# A nanobody against a bacterial SCP2 domain

Our target was a bacterial SCP2 domain-containing protein. The site combined a methionine-rich helical surface with an adjoining loop.

Target sequence: MADTNTYFSTNLPQRFASDASFQSAVQNVYQFEIEGAGTWHIVPGEGVQEGAHSDPECVVSADKETFDAILDDSSLVMMKFMEGKIAASNMGLAMGLTNFLD

Starting nanobody: QVQLAESGGGLVQAGGSLRLSCAASGRTSTLFLMGWFRQAPGKERDFVAGIAVSTGTTYYADSVKGRFTITRDNYKNTLYLQMDSLKPEDTAVYYCKGLYPEEDTGGQFAVWGQGTLVTVSS

Predicted structure:
């Protein structure tokens, strides 16, 4: 079972460290504000950091239950957007979420 | 900048079928997602079915899987919901919803139609 806190604390940083194609695919500053879990941001070339960024390009918002479900099954992302359970400040950049959720 | 208009609702007996339409107008090329929601009397508006505009991928609530089919006609910019094997619990006002980016920021906007009533009698 996927867990938002473990994803941002362990899985994603390890992927940033070990997967060059993933590193090159991440070209924007993303911030994730997950109610019930925390806030993280991602900077191209720097990786995952806890907390808010001063100027994020795409802020993704969801509760922990929704984000855990998306981590388990990334095909749910579009349905969760439709249901209003996940939102983004930039929908064009939000289409890049699949890069994070593989 | 996108407008939605539903049609096709009505009275149908249990076990019957009905097809809803949602005509989209305005800047329809910006739509990312479209879908159907429904609201029964005294209840909140619930997700029924959705479709990703660019890929055609469809999504269904468990309560309608196998009975309802969502489709979209790209030329007419019209969303359809084919409802088969209807049950009294499907009685609701059905709403069409679209998601598109805000003009300046790229953030998300939702647009809703006015709704169309479906009544399923036993």
């Amino acid at each position: 079972m996927a867990d938002t806190n473990t994803y941002f604390s362990t899985n994603l940083p390890q992927r940033f460290a070990s997967d060059a194609s993933f590193q090159s695919a991440v070209q924007n500053v993303y911030q994730f504000e997950i109610e019930g879990a925390g806030t993280w941001h991602i900077v191209p070339g720097e990786g995952v950091q806890e907390g808010a960024h001063s100027d994020p390009e795409c802020v993704v918002s969801a509760d922990k239950e929704t984000f855990d479900a998306i981590l388990d099954d990334s095909s749910l992302v579009m349905m969760k957007f439709m249901e209003g359970k996940i939102a983004a400040s930039n929908m064009g950049l939000a289409m890049g979420l699949t890069n994070f959720l593989d | 900048q996108v407008q939605l208009a539903e049609s096709g609702g009505g009275l149908v007996q249990a076990g019957g079928s009905l097809r809803l339409s949602c005509a989209a107008s305005g800047r329809t090329s910006t739509l990312f997602l479209m879908g159907w929601f429904r609201q029964a009397p005294g209840k909140e508006r619930d997700f029924v079915a959705g479709i990703a505009v660019s890929t055609g991928t469809t999504y269904y609530a468990d309560s309608v899987k196998g009975r309802f089919t969502i489709t979209r006609d790209n030329y007419k910019n019209t969303l359809y919901l084919q409802m088969d094997s209807l049950k009294p619990e499907d009685t609701a006002v059905y709403y069409c919803k679209g998601l598109y980016p805000e003009e300046d920021t790229g953030g998300q906007f939702a647009v809703w139609g006015q709704g169309t009533l479906v009544t399923v009698s036993s």

Numbering runs sequentially along each chain, not by an antibody scheme. Every structure, gain, loss and tie here was computed, not measured. Each design was built on and compared with the best so far, which I'll call the template.

## Around target Met78 and Met82

We began with p.Tyr59Phe in CDR2, where the tyrosine lay against target Met78 and Met79. Here's the deal: it was predicted to bind far better, and it became the template. Phenylalanine also reached target Met82, and binder Thr57 settled against Met78. Dropping the hydroxyl probably suited the ring to these greasy side chains.

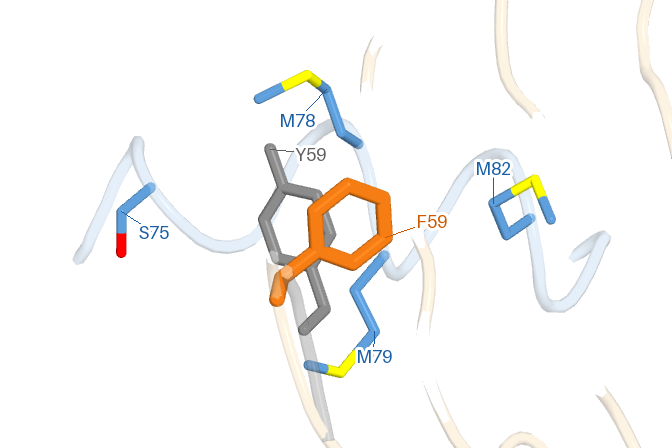
p.Tyr59Phe near target Met78, Met79 and Met82, with the old side chain gray, the new one orange and target residues blue. Dashes in these pictures mark polar contacts in a single prediction; only those that persist from model to model count as bonds in the text.

The double mutant p.Thr57His/p.Phe59Leu changed both binder residues just mentioned, which touched Met78 and all three methionines, respectively. Predicted binding diminished. Histidine only grazed Met78 and leucine kept only Met79, so lost nonpolar coverage was a plausible cause.

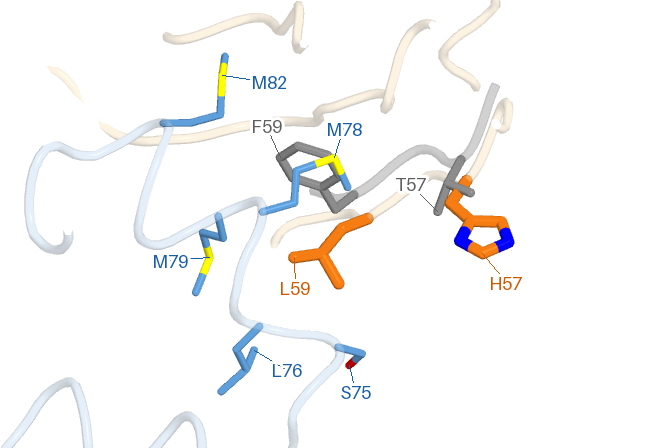
p.Thr57His/p.Phe59Leu near target Met78, Met79 and Met82.

In CDR3, Lys97 leaned on target Met82 and hydrogen-bonded to its backbone. Applied here, p.Lys97Gly yielded a looser modelled binder. Glycine hardly reached Met82, the pose shifted, and binder Leu33 and Phe47 lost that methionine too. Despite new contacts elsewhere, an anchor seemed to be missing.

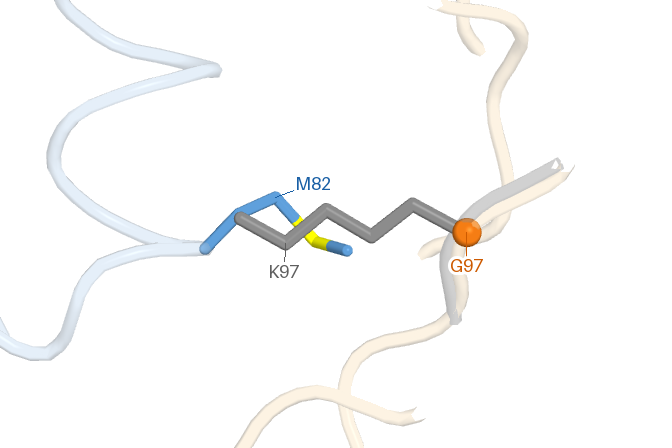
p.Lys97Gly near target Met82, with the old binder laid onto the new pose.

Next came p.Thr57Arg, where threonine rested on target Met78. Its predicted binding was indistinguishable from the template's. Arginine kept the contact, suggesting room for a long, charged side chain but no reward for one.

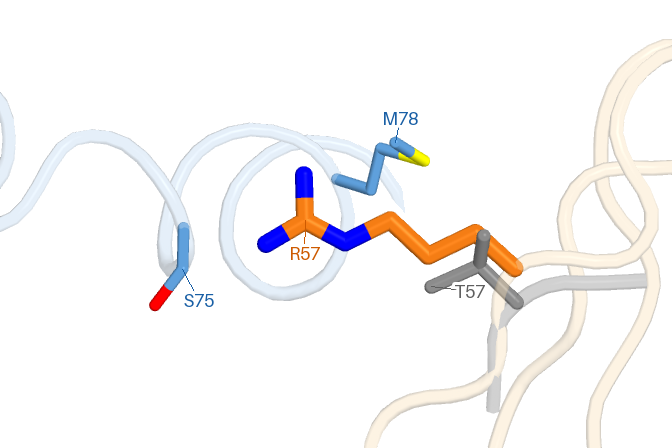
p.Thr57Arg near target Ser75 and Met78.

Now a quick look at p.Leu33Phe in CDR1, where leucine touched target Met78 and Met82. It seemed neutral in the model. The ring added target Phe81 and Met91, and binder Phe32 reached Gly92, yet these contacts brought no clear gain, so the template stayed.

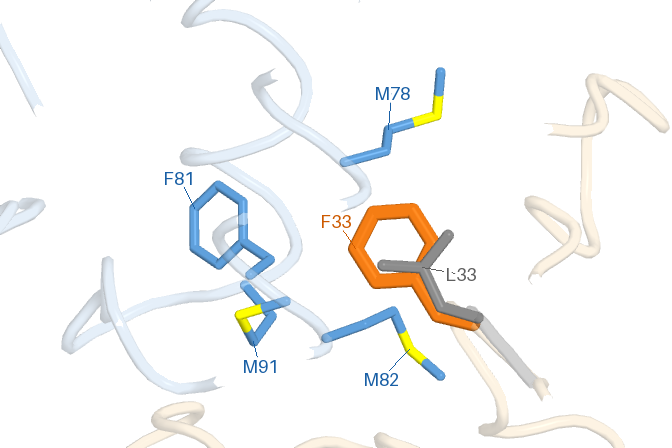
p.Leu33Phe near target Met78, Phe81, Met82 and Met91.

## Across the three binding loops

With p.Leu99Arg, we replaced a CDR3 leucine nestled against target Phe81 and Met82. The verdict was a binder likely looser than the template. Arginine hydrogen-bonded to the Phe81 backbone, but the pose moved, and binder Gly106 and Gly107 lost their backbone bonds to target Met91 and Ser89. A charge apparently made a poor substitute for nonpolar packing here.

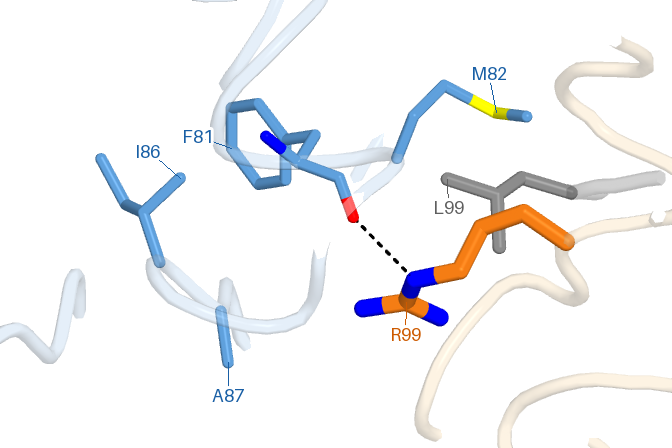
p.Leu99Arg near target Phe81 and Met82.

The design p.Phe32Gln/p.Phe59Tyr altered two rings, one on target Met91 and Met95, the other on Met78, Met79 and Met82. This one was predicted to bind far worse. Glutamine kept only Met91, tyrosine touched Ser75 and Met78, and binder Gln108 lost target Ala87 and Ala88. Both replacements added polarity against methionines, and either could have contributed.

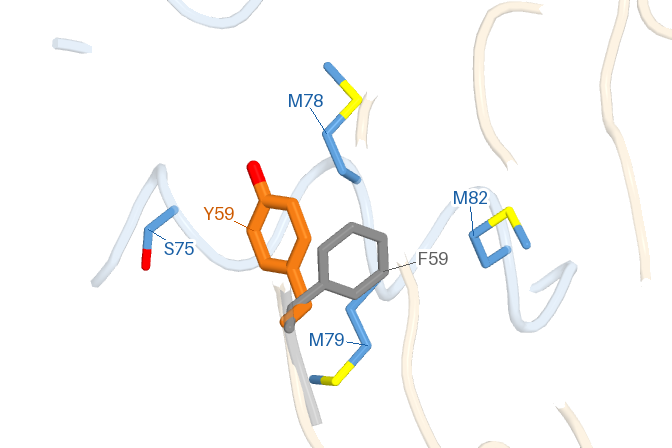
p.Phe59Tyr near target Ser75, Met78, Met79 and Met82.

The mutant p.Ala52Thr enlarged a CDR2 residue that just brushed target Met78. Computed binding was preserved. Threonine also just brushed it, while binder Thr57 lost its contact, apparently at little cost.

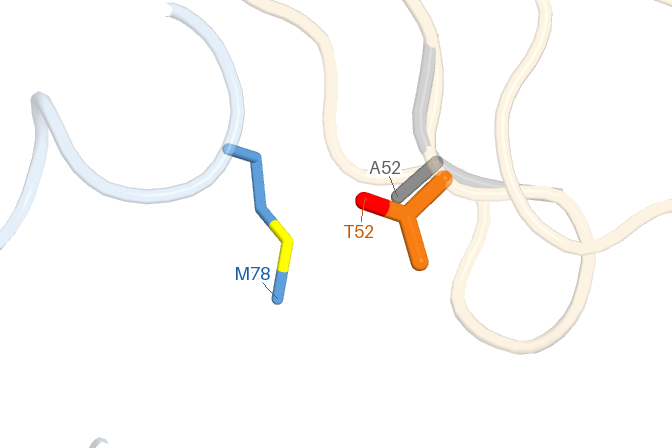
p.Ala52Thr near target Met78.

In p.Thr57Ser/p.Phe59Tyr/p.Glu103Asp/p.Asp104Arg, the first two old residues shared target Met78, with Phe59 also covering Met79 and Met82; the acidic pair made no stable contact. Together, these yielded a much looser predicted binder. Only tyrosine touched the target, and only at Met78. That implicated position 59 without isolating it.

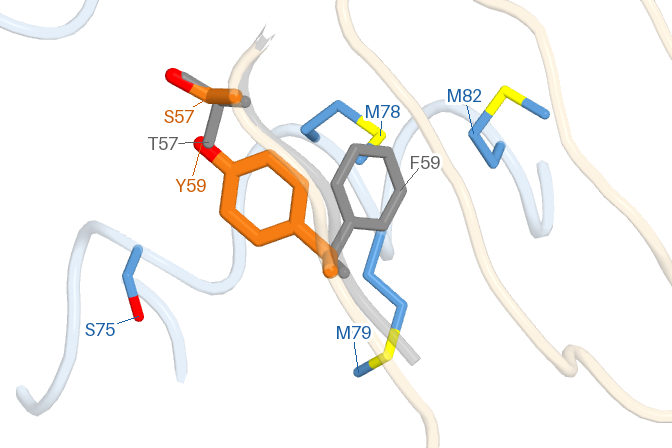
p.Thr57Ser and p.Phe59Tyr near target Met78, Met79 and Met82.

Consider p.Phe32Leu/p.Tyr100Arg. Phe32 lay on target Met91 and Met95, while Tyr100 had no lasting contact. This design was probably tighter, by prediction, and became the template. Leucine kept both methionines and arginine stayed unengaged. Binder Leu33 gained Met95, while Thr57 lost Met78. CDR1 may have fitted more snugly, though neither replacement was tested alone.

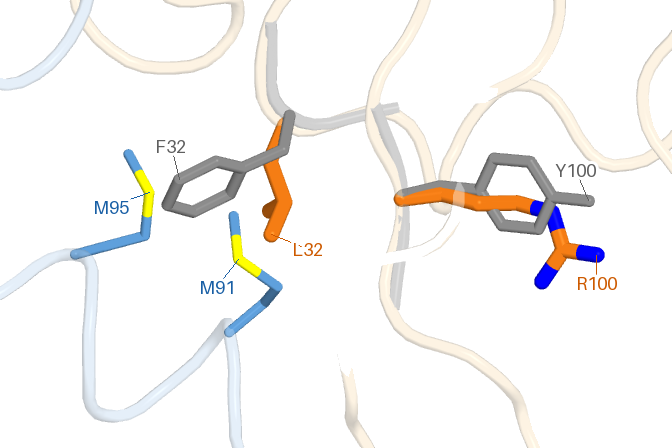
p.Phe32Leu and p.Tyr100Arg, with target Met91 and Met95.

## CDR2 and the edge of the target loop

Then came p.Ala52Val/p.Thr57Ser/p.Phe59Tyr/p.Glu102Asp. In this template Ala52 sat against target Met78, Phe59 covered its three methionines, and the other two lacked steady contacts. The combination seemed to hurt modelled binding. Valine kept Met78, but tyrosine traded Met79 and Met82 for Ser75, and binder Gln108 lost a backbone bond to target Ala88. The hydroxyl was again a suspect.

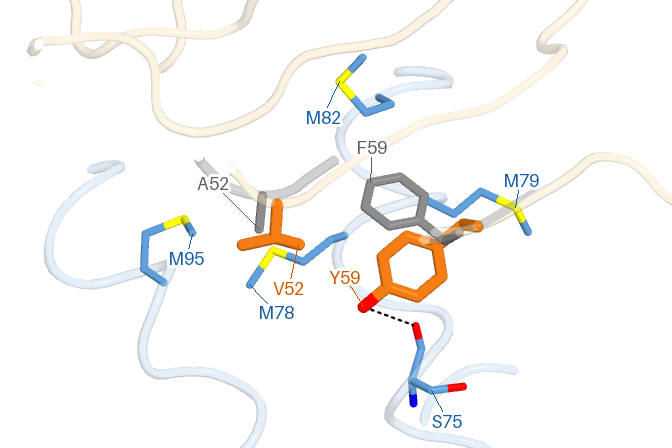
p.Ala52Val and p.Phe59Tyr near target Ser75, Met78, Met79 and Met82.

In p.Leu32Phe/p.Val53Thr/p.Glu102Asp/p.Gly107Pro, Leu32 had touched target Met91 and Met95, and Gly107 had bonded backbone to backbone with Ser89; the other two had no steady partner. The result was a likely looser binder. Phenylalanine missed Met95, and binder residues 106 to 108 lost their backbone pairing with the target. Proline has no amide hydrogen to donate and restricts the chain, which may explain part of this.

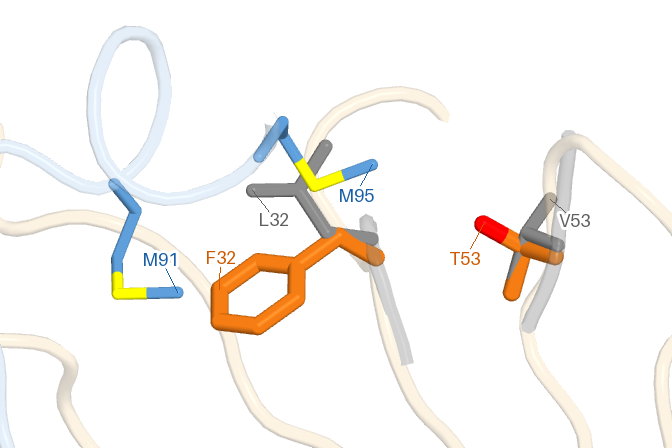
p.Leu32Phe and p.Val53Thr, with target Met91 and Met95.

Take p.Ala52Ile/p.Phe59Leu/p.Pro101Val/p.Gly107His. The old residues, respectively, touched target Met78, covered the methionine trio, skimmed Met91 and bonded to Ser89. This design was expected to bind far worse. No reliable binding arrangement emerged, so contacts could not tell us why.

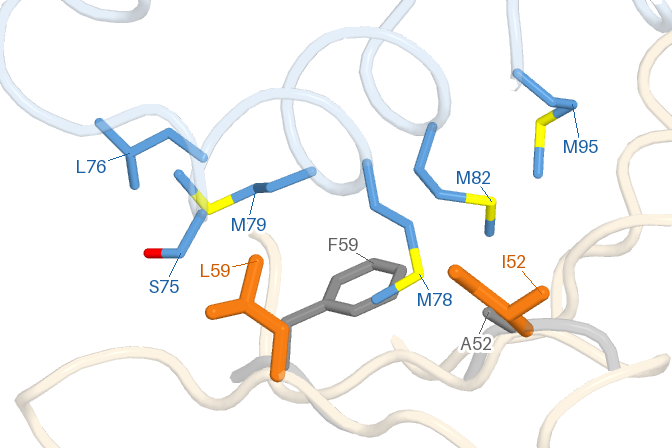
p.Ala52Ile and p.Phe59Leu near target Met78, Met79 and Met82.

## The margins of the methionine patch

The mutant p.Met34Gln changed a CDR1 residue that scarcely met target Met82. Predicted binding held steady. Glutamine was just as marginal, which perhaps explained the tolerance, although binder Leu33 lost target Met95.

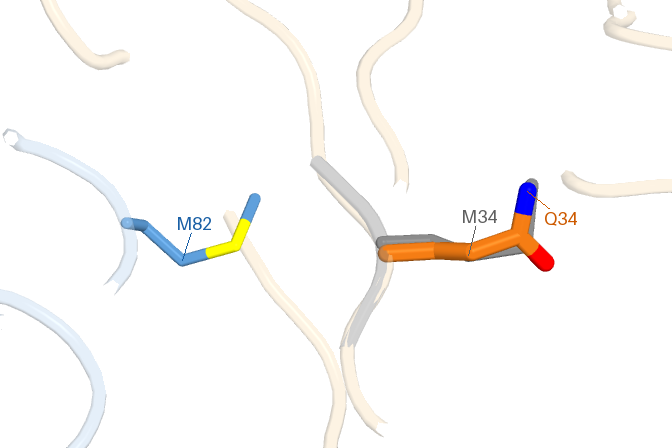
p.Met34Gln near target Met82.

For p.Phe59Tyr/p.Glu102Asp, the ring had spanned target Met78, Met79 and Met82, and the glutamate had no regular partner. The pair yielded a looser computed binder. Tyrosine held only Met78, which binder Ala52 lost. Given our first design, the hydroxyl was the likelier cause.

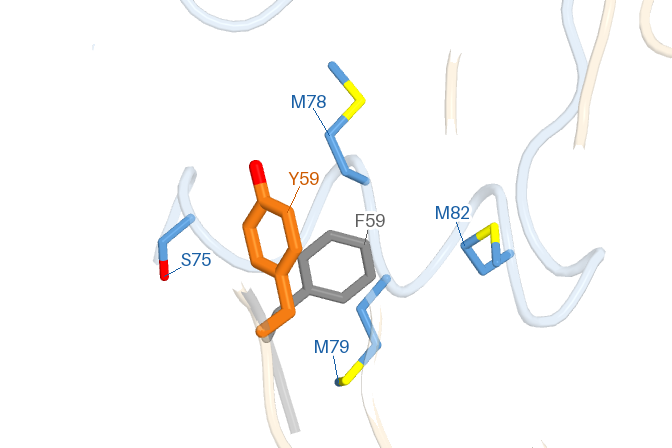
p.Phe59Tyr near target Met78, Met79 and Met82.

Let me flag p.Gly35His, where glycine came only just within reach of target Met82. It was predicted to be far looser than the template. The model found no convincing placement; perhaps a ring filled space that Met82 needed.

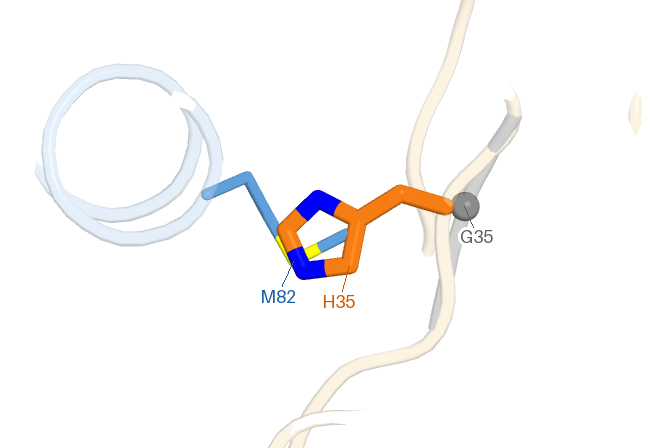
p.Gly35His near target Met82, with the variant laid onto the earlier design's pose.

Turning to p.Thr30Ser/p.Met34Gln/p.Ala52Thr/p.Thr57Ser, neither old threonine had a steady contact, binder Met34 skimmed target Met82, and Ala52 rested on Met78. The set seemed to help predicted binding and became the template. Thr52 lightly touched target Met78 and Met95, the other three changed little, and binder Gln108 lost Ala87. These contacts did not explain the gain, and the replacements at 34 and 52 had each been neutral alone.

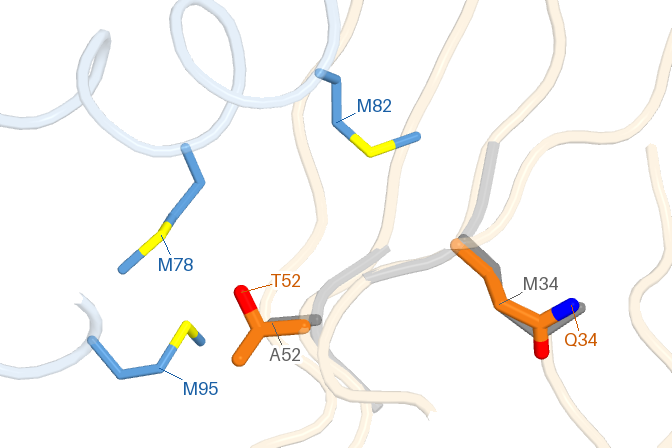
p.Met34Gln and p.Ala52Thr near target Met78, Met82 and Met95.

In p.Thr52Val/p.Gly107Thr, the old threonine grazed target Met78 and Met95, and the glycine bonded to the Ser89 backbone. Binding was likely on par with the template. Valine rested on Met78, while Thr107 kept the backbone bond, added another and lay against Ser89. Binder Gln108 gained target Phe81 and Ile86. Again, extra contacts brought no predicted gain, and the template stayed.

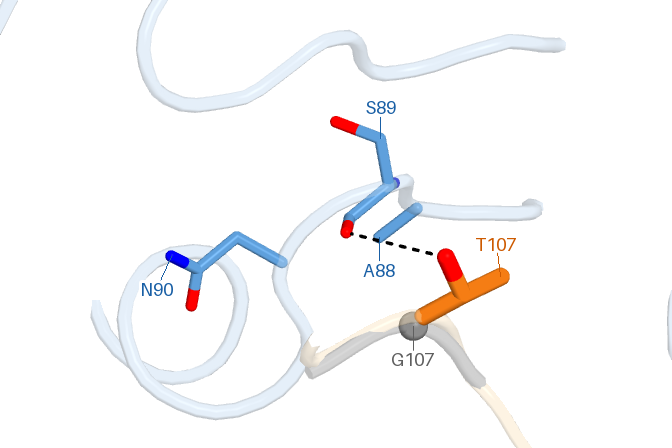
p.Gly107Thr near target Ala88, Ser89 and Asn90.

## The whole interface

The best design carried p.Thr30Ser/p.Phe32Leu/p.Met34Gln/p.Ala52Thr/p.Thr57Ser/p.Tyr59Phe/p.Tyr100Arg. It was predicted to bind far better than the start, with a confidently modelled interface.

Final nanobody: QVQLAESGGGLVQAGGSLRLSCAASGRTSSLLLQGWFRQAPGKERDFVAGITVSTGSTFYADSVKGRFTITRDNYKNTLYLQMDSLKPEDTAVYYCKGLRPEEDTGGQFAVWGQGTLVTVSS

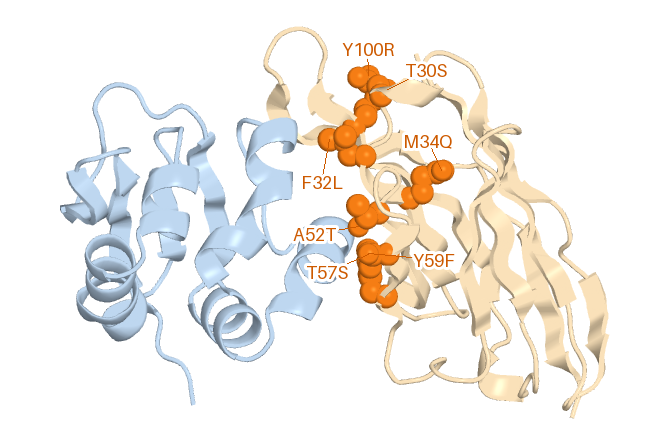
The final complex, with the target pale blue, the binder pale orange and side chains that differ from the start as orange spheres.

So what did this target want? The predictions favored nonpolar cover for its methionines: binder Phe59 across Met78, Met79 and Met82, Leu32 on Met91 and Met95, and leucine or phenylalanine at 33. Binder Leu99 and framework Phe37 and Phe47 helped enclose target Met82, while Lys97 bonded to its backbone. They also favored keeping binder residues 106 to 108 paired with the backbone of target Met91, Ser89 and Ala88, with glycine or threonine at 107. Positions 34, 52 and 57 allowed some variety.

The predictions argued against a hydroxyl at 59, arginine at 99, removing the Lys97 side chain and adding bulk at Gly35. Leucine at 59, glutamine at 32, and proline or histidine at 107 also looked worth avoiding, though they were tested only in combinations.